# Side-chain replacements in a minibinder for an M67 peptidase

The starting design is a 92-residue helical minibinder modelled against an M67 family peptidase from Chloroflexota, possibly a single domain of it. Its first helix lies along the target's N-terminal helix, its second meets another target helix, and its third touches both and a tyrosine-rich loop. All structures and binding outcomes here are computed, not measured.

Target: MPGFFFVLERIGLLLLPPKQLFVPRVVLTAVLSHLEQVFPEEGCGFLAGTGERVSHWFAVENVLHSQTVYEMHPEEQLRAMLAVEEAGLQMLAVFHSHPFGPARPSPTDIAQAYYPEWAQVIVALRPFPPQVHCFTIVNKQSREIPIITV

Starting design: DKEIRKELVKELKDYFEELEEEAKREIKKNAKNEKFKDLVKDVKFLIKKIKKIIKEGEDNEDADNETFLKYIKAIIRYIHVLESMLKEFENQ

In silico complex, binder last:
């Protein structure tokens, strides 16, 4: 029995997920551009900042190169995590695309939600225009939260 | 609260030790493989980083809940990255 998943379940009882996320328009535009550039593969990355306010974003390669699942390149993930730490910021969200929708968590996304304190920003790229929605996933239960462009 | 804290740290430490043993095998197996030179370097760094954070968590037993959860979250995040890196050795 994997001890790591056991810890994740228990941590979900102690963590407070965010109530909302504020994203600057310039950041959102950059994220959408990145996701469009890798279309029709799922794209992914991180959002970082302070409190509930995003100030930085990081693109990360999807090593699976798949239209329906993603897995972050581990070196790029590490570099982003270290950069956030060195800047005195917090990792606030992961983002990824569902190229053909829907803009909500899949069963796989729910099963693989290892960071309950992070928001999950999910972008459906088609049909146009893109749909951007934000969720928390705690103990395999998703809940939509506001994502507010500022 | 105290019992939950000790149990969580023990479970993370036990799980990390299993990953560390796997990591040591991959490092030794790939010591001279130029394809994996950077990956081996990153795995070694990450092992040291995780050990440091675990020790910091153990040394701060009196921490409030927010500070304790900070250490736990950091340990979990870096362990997940270590798992992902170890999977990269299986890509052929």
């Amino acid at each position: 029995m994997p001890g790591f998943f056991f810890v994740l379940e228990r941590i979900g009882l102690l963590l407070l997920p965010p109530k909302q996320l504020f994203v600057p328009r310039v950041v959102l535009t950059a994220v959408l551009s990145h996701l469009e550039q890798v279309f029709p593969e799922e794209g992914c990355g991180f959002l970082a900042g302070t409190g509930e306010r995003v100030s930085h974003w990081f693109a990360v390669e999807n090593v699976l190169h798949s239209q329906t699942v993603y897995e972050m390149h581990p070196e790029e993930q590490l570099r982003a995590m270290l950069a956030v730490e060195e800047a005195g910021l917090q990792m606030l969200a992961v983002f990824h695309s569902h190229p053909f929708g829907p803009a909500r968590p899949s069963p796989t996304d729910i099963a693989q939600a290892y960071y309950p304190e992070w928001a999950q920003v999910i972008v459906a790229l088609r049909p146009f225009p893109p749909q951007v929605h934000c969720f928390t996933i705690v103990n395999k239960q998703s809940r939509e939260i506001p994502i507010i462009t500022v | 609260d105290k019992e939950i804290r000790k149990e969580l740290v023990k479970e993370l430490k036990d799980y990390f030790e299993e990953l560390e043993e796997e990591a040591k095998r991959e490092i030794k197996k790939n010591a001279k493989n130029e394809k994996f030179k950077d990956l081996v370097k990153d795995v070694k760094f990450l092992i040291k980083k995780i050990k440091k954070i675990i020790k910091e968590g153990e040394d701060n037993e009196d921490a409030d809940n927010e500070t304790f959860l900070k250490y736990i979250k950091a340990i979990i995040r870096y362990i997940h990255v270590l798992e992902s890196m170890l999977k990269e050795f299986e890509n052929q």

Each candidate carries replacements in the template, the best binder design so far.

## Arg77 to Gln, Val81 to His

Q: Arg77 pairs with target Glu117 and contacts Met81, Tyr115 and Trp118. Val81 touches target Gln77 and Met81. Should these replacements raise or lower binding?

A: Lower it sharply, the prediction says. No reliable pose emerges. Glutamine drops the positive charge, and histidine may crowd valine's space.

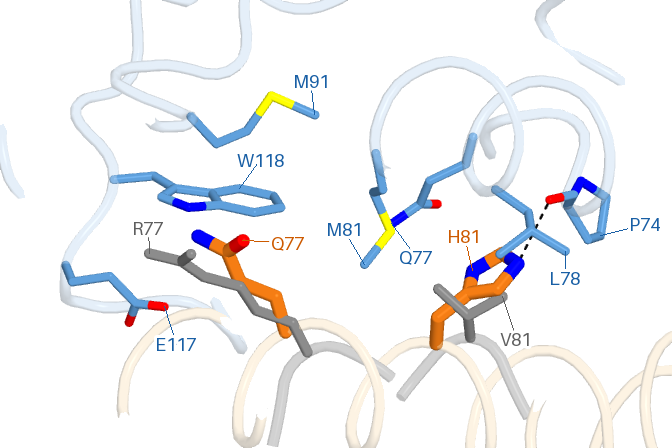
Arg77 to Gln and Val81 to His near target Met81, Glu117 and Trp118, with old side chains gray, new ones orange and target residues blue. Dashes in these pictures mark polar contacts in a single prediction; only those that persist from model to model count as bonds in the text.

## Glu7 to Thr, Lys49 to Ile

Q: Glu7 forms a salt bridge with target Arg10, and Lys49 with target Glu85. Does this pair make the binder less effective?

A: Yes, far less effective in the model, which cannot place it confidently. Neither new residue can form a salt bridge, a plausible cause.

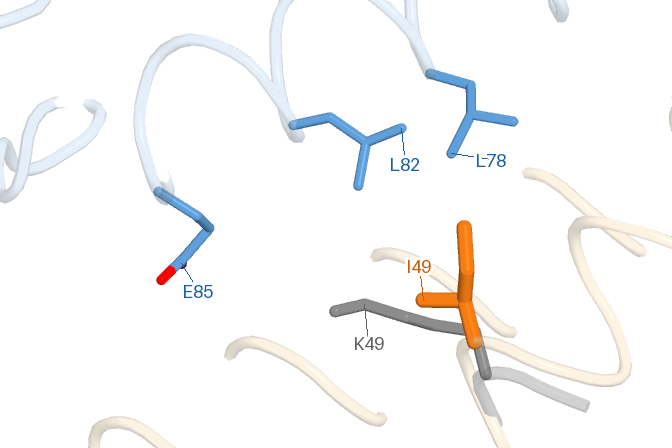
Lys49 to Ile beside target Leu78, Leu82 and Glu85.

## Leu8 to Phe, Met85 to Ala

Q: Leu8 rests on target Ile11, and Met85 on target Pro74, Glu75 and Leu78. Is this candidate better, worse or equivalent?

A: A much worse predicted binder, with an uncertain pose. Alanine probably leaves a gap, while phenylalanine may fit poorly.

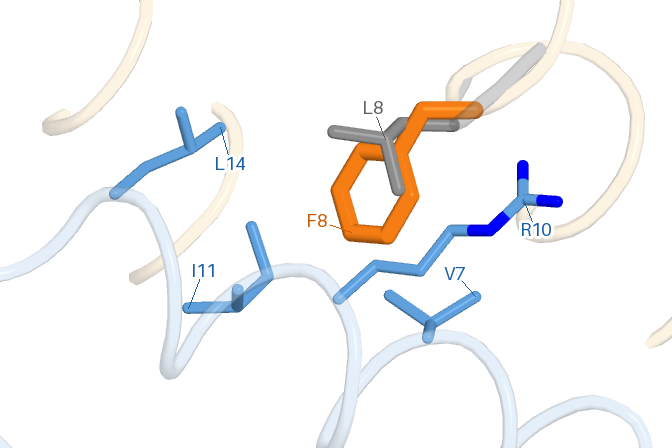
Leu8 to Phe, overlaid on the template's pose, near target Val7, Arg10, Ile11 and Leu14.

## Tyr15 to Arg, Leu46 to Lys

Q: Tyr15 contacts target Phe4, and Leu46 target Leu78. Which way should binding move?

A: Far down, by prediction, and no convincing complex forms. Both replacements bring charge to hydrophobic partners, which is probably costly.

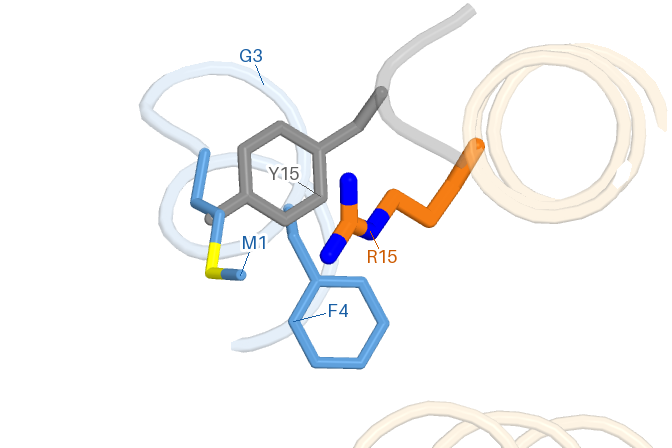
Tyr15 to Arg near target Met1, Gly3 and Phe4.

## Leu8 to Ile, Glu83 to Gln

Q: Leu8 meets target Ile11, while Glu83 only grazes target Phe4. Do these replacements weaken the binder?

A: No, it is predicted to be about equally effective. Both contacts persist, as suits conservative changes. Binder Asp42 gains a salt bridge to target Arg79, and binder His80 a hydrogen bond to target Tyr115, without evident benefit. The template stays.

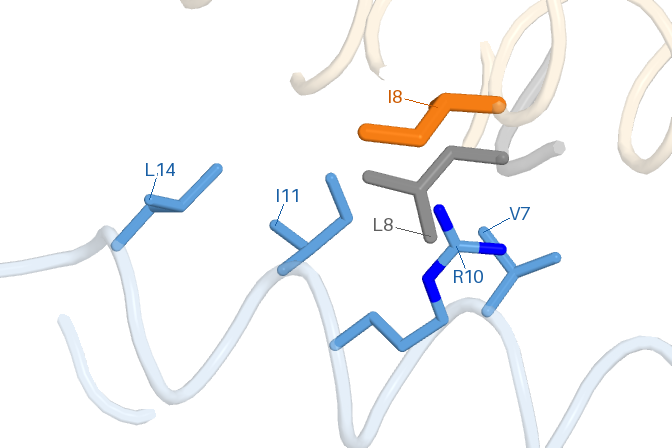
Leu8 to Ile beside target Val7, Arg10, Ile11 and Leu14.

## Lys49 to Arg, Lys87 to Arg

Q: Lys49 pairs with target Glu85, and Lys87 brushes target Glu71. Do arginines make a better, worse or equivalent binder?

A: A worse one in the calculation, lacking a dependable pose. Both charges are preserved, and the contacts offer no explanation.

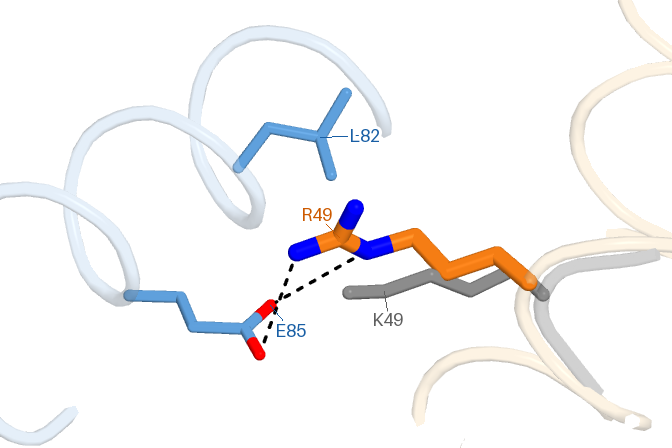
Lys49 to Arg near target Leu82 and Glu85.

## Arg77 to Asn, Tyr78 to Ile

Q: Arg77 reaches target Glu117 and its aromatic neighbors. Tyr78 covers target Leu78, Met81 and Leu82 and hydrogen-bonds to Glu85. Should binding rise or fall?

A: It is expected to fall steeply. The pose is unresolved, but these shorter residues presumably sacrifice both packing and polar links.

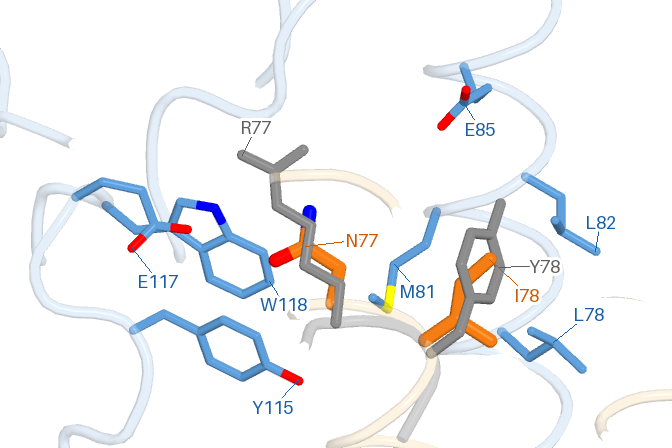
Arg77 to Asn and Tyr78 to Ile near target Met81, Glu85, Glu117 and Trp118.

## Glu11 to Tyr, Tyr78 to Phe

Q: Glu11 touches target Phe6, and Tyr78 hydrogen-bonds to target Glu85. Is this candidate less effective?

A: Yes, much less, as modelled, with no trustworthy pose. Phenylalanine lacks the bonding hydroxyl, though the new ring at 11 could equally be responsible.

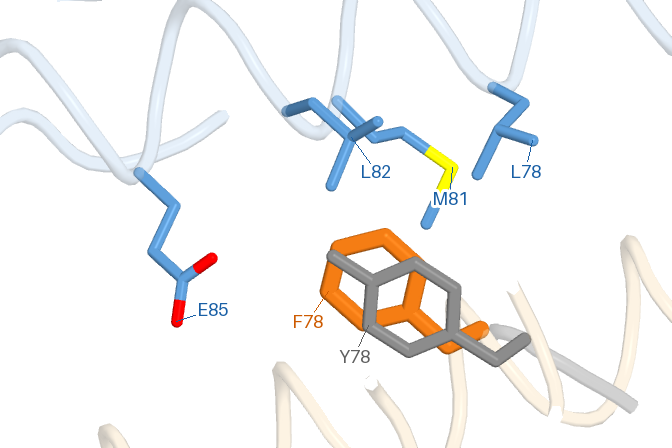
Tyr78 to Phe beside target Leu78, Met81, Leu82 and Glu85.

## Asp42 to Ser, Arg77 to Lys, Glu88 to Tyr

Q: Asp42 sits near the like-charged target Glu75, Arg77 pairs with target Glu117, and Glu88 touches target Pro74. Is the result better, worse or equivalent?

A: A far better predicted binder, and the new template. Ser42 hydrogen-bonds to target Glu75, and Tyr88 contacts target Val63 as well as Pro74. Lys77 retains the packing, here without the salt bridge. Relieved repulsion and broader packing probably help, though no replacement is tested alone.

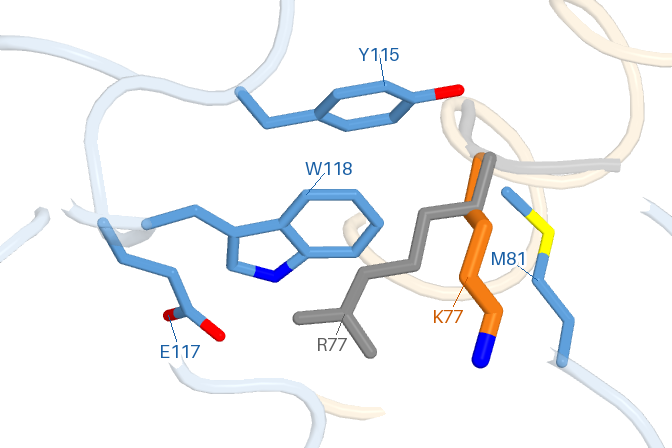
Arg77 to Lys among target Met81, Tyr115, Glu117 and Trp118.

## Leu8 to Pro, Leu12 to Val, Lys77 to Phe

Q: Leu8 now touches target Val7 and Arg10, Leu12 target Phe4 and Val7, and Lys77 target Met81, Tyr115 and Trp118. Should binding go up or down?

A: Down, most likely. Phe77 keeps those partners, Val12 loses target Val7, and Pro8 trades target Arg10 for Ile11. Proline may also distort the binder's first helix.

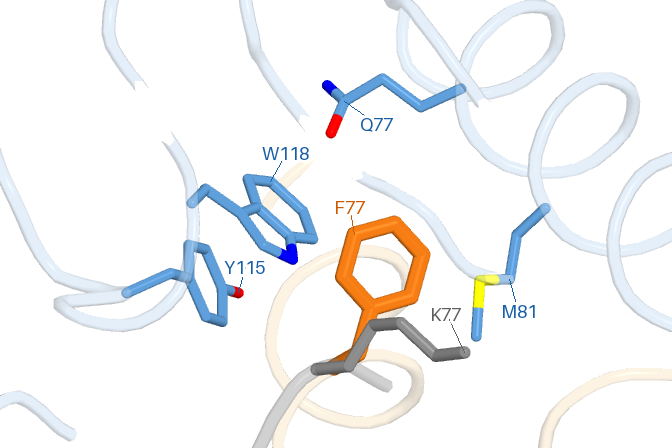
Lys77 to Phe near target Met81, Tyr115 and Trp118.

## Glu11 to Met, Ile79 to Val, Ser84 to Phe

Q: Glu11 contacts target Gly3 and Val7, Ile79 meets target Phe4, and Ser84 skims target Pro74 and Gln77. Do these replacements impair binding?

A: Yes, the predicted loss is large. Met11 touches target Phe6, Val7 and Arg10, Val79 keeps target Phe4, and Phe84 reaches target Tyr114. Binder Leu8 and Leu12 lose partners, suggesting that the first helix sits differently.

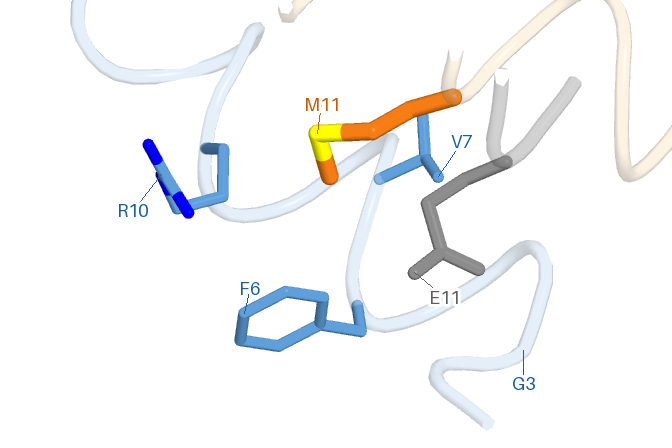
Glu11 to Met near target Gly3, Phe6, Val7 and Arg10.

## Leu8 to Trp, Ser42 to Leu, Tyr88 to Asp

Q: Leu8 contacts target Val7 and Arg10, Ser42 hydrogen-bonds to target Glu75, and Tyr88 covers target Val63 and Pro74. Better, worse or equivalent?

A: Much worse, by computation. Trp8 adds target Ile11 and Leu14, but Leu42 loses the hydrogen bond and Asp88 loses target Val63. Binder Glu7's salt bridge also disappears. These losses apparently outweigh tryptophan's extra reach.

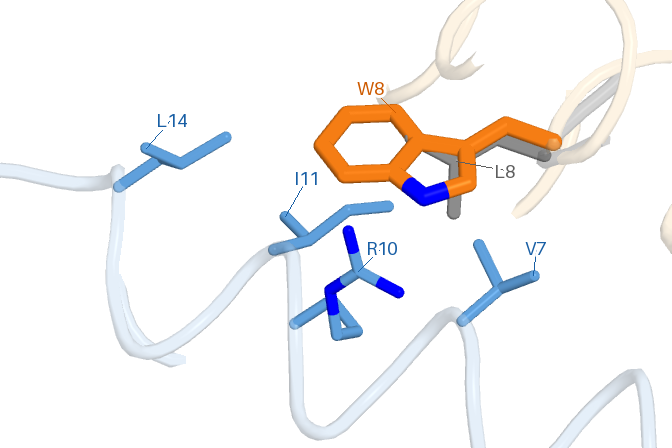
Leu8 to Trp against target Val7, Arg10, Ile11 and Leu14.

## Lys49 to Tyr, Lys73 to Met

Q: Lys49 touches target Leu82 and pairs with Glu85, while Lys73 pairs with target Glu117. Should these replacements raise or lower binding?

A: Raise it, most likely, so this candidate becomes the template. Tyr49 keeps target Leu82 and hydrogen-bonds to Glu85. Met73 settles against target Leu8, Leu15 and Tyr115, and binder Glu11 gains a salt bridge to target Arg10. Hydrophobic packing may more than repay the lysines' lost salt bridges.

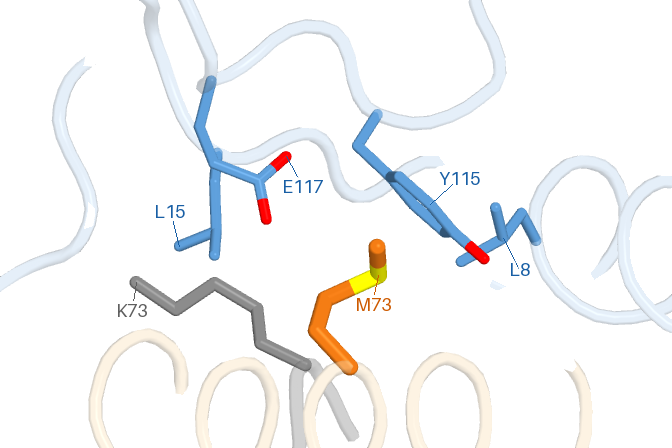
Lys73 to Met near target Leu8, Leu15, Tyr115 and Glu117.

## Tyr15 to Asp, Lys24 to Leu, Met85 to Leu

Q: Tyr15 now lies against target Met1 and Pro2, Lys24 has no lasting target contact, and Met85 spans target Pro74, Glu75 and Leu78. Is this candidate less effective?

A: Yes, less effective in the model. Neither Asp15 nor Leu24 engages the target steadily, Leu85 misses target Leu78, and the salt bridges to target Arg10 vanish. Shorter side chains at 15 and 85 probably loosen the fit.

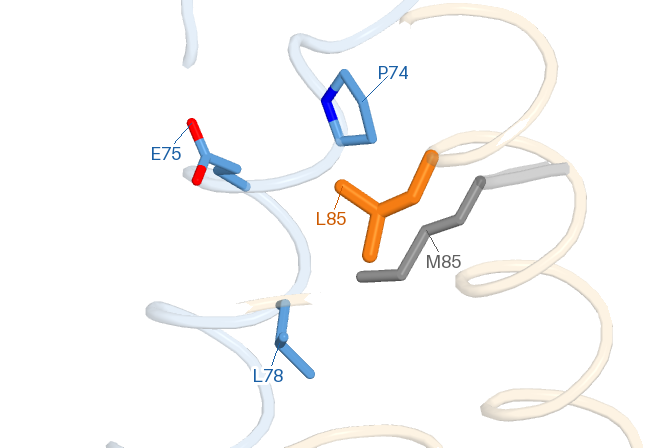
Met85 to Leu beside target Pro74, Glu75 and Leu78.

## Tyr15 to Asp, His80 to Glu

Q: Tyr15 covers target Met1 and Pro2. His80 lies against target Tyr114 and Tyr115, hydrogen-bonding to the latter. Better, worse or equivalent?

A: A far worse predicted binder. Asp15 again loses contact, and Glu80 keeps the hydrogen bond but not the packing. The steeper drop than in the previous candidate suggests that histidine's ring matters.

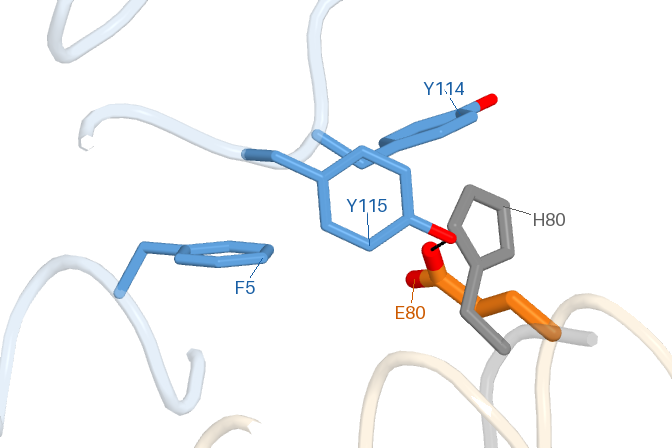
His80 to Glu near target Phe5, Tyr114 and Tyr115.

## What this target wants

The best design carries Asp42 to Ser, Lys49 to Tyr, Lys73 to Met, Arg77 to Lys and Glu88 to Tyr. Its predicted binding far exceeds the starting design's, with a confidently modelled interface.

Final design: DKEIRKELVKELKDYFEELEEEAKREIKKNAKNEKFKDLVKSVKFLIKYIKKIIKEGEDNEDADNETFLKYIMAIIKYIHVLESMLKYFENQ

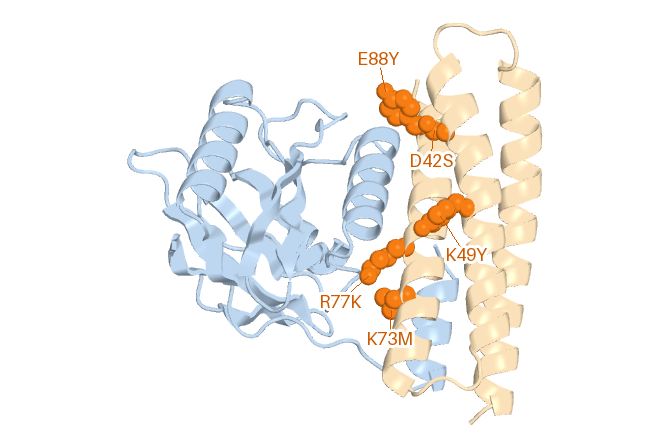
The final complex, with the target pale blue, the binder pale orange and replaced side chains as orange spheres.

Since replacements come in groups, individual preferences are inferences. On the binder's third helix, the predictions favor methionines at 73 and 85 against target leucines, lysine at 77 near target Glu117, histidine at 80 against the target's tyrosines, a compact valine at 81, and tyrosine at 88 over target Val63 and Pro74.

Tyrosines at binder 49 and 78 suit a target patch where Leu82 offers packing and Glu85 a hydrogen bond. Nearby, the models favor leucine at 46 and a small, neutral hydrogen-bond donor at 42, facing target Glu75. The first helix does best with glutamates at 7 and 11 near target Arg10, leucine or isoleucine at 8, and tyrosine at 15.

The predictions argue against an acid facing target Glu75, charges at binder 15 or 46, aromatic residues or proline at 8, and giving up the rings at 78, 80 and 88.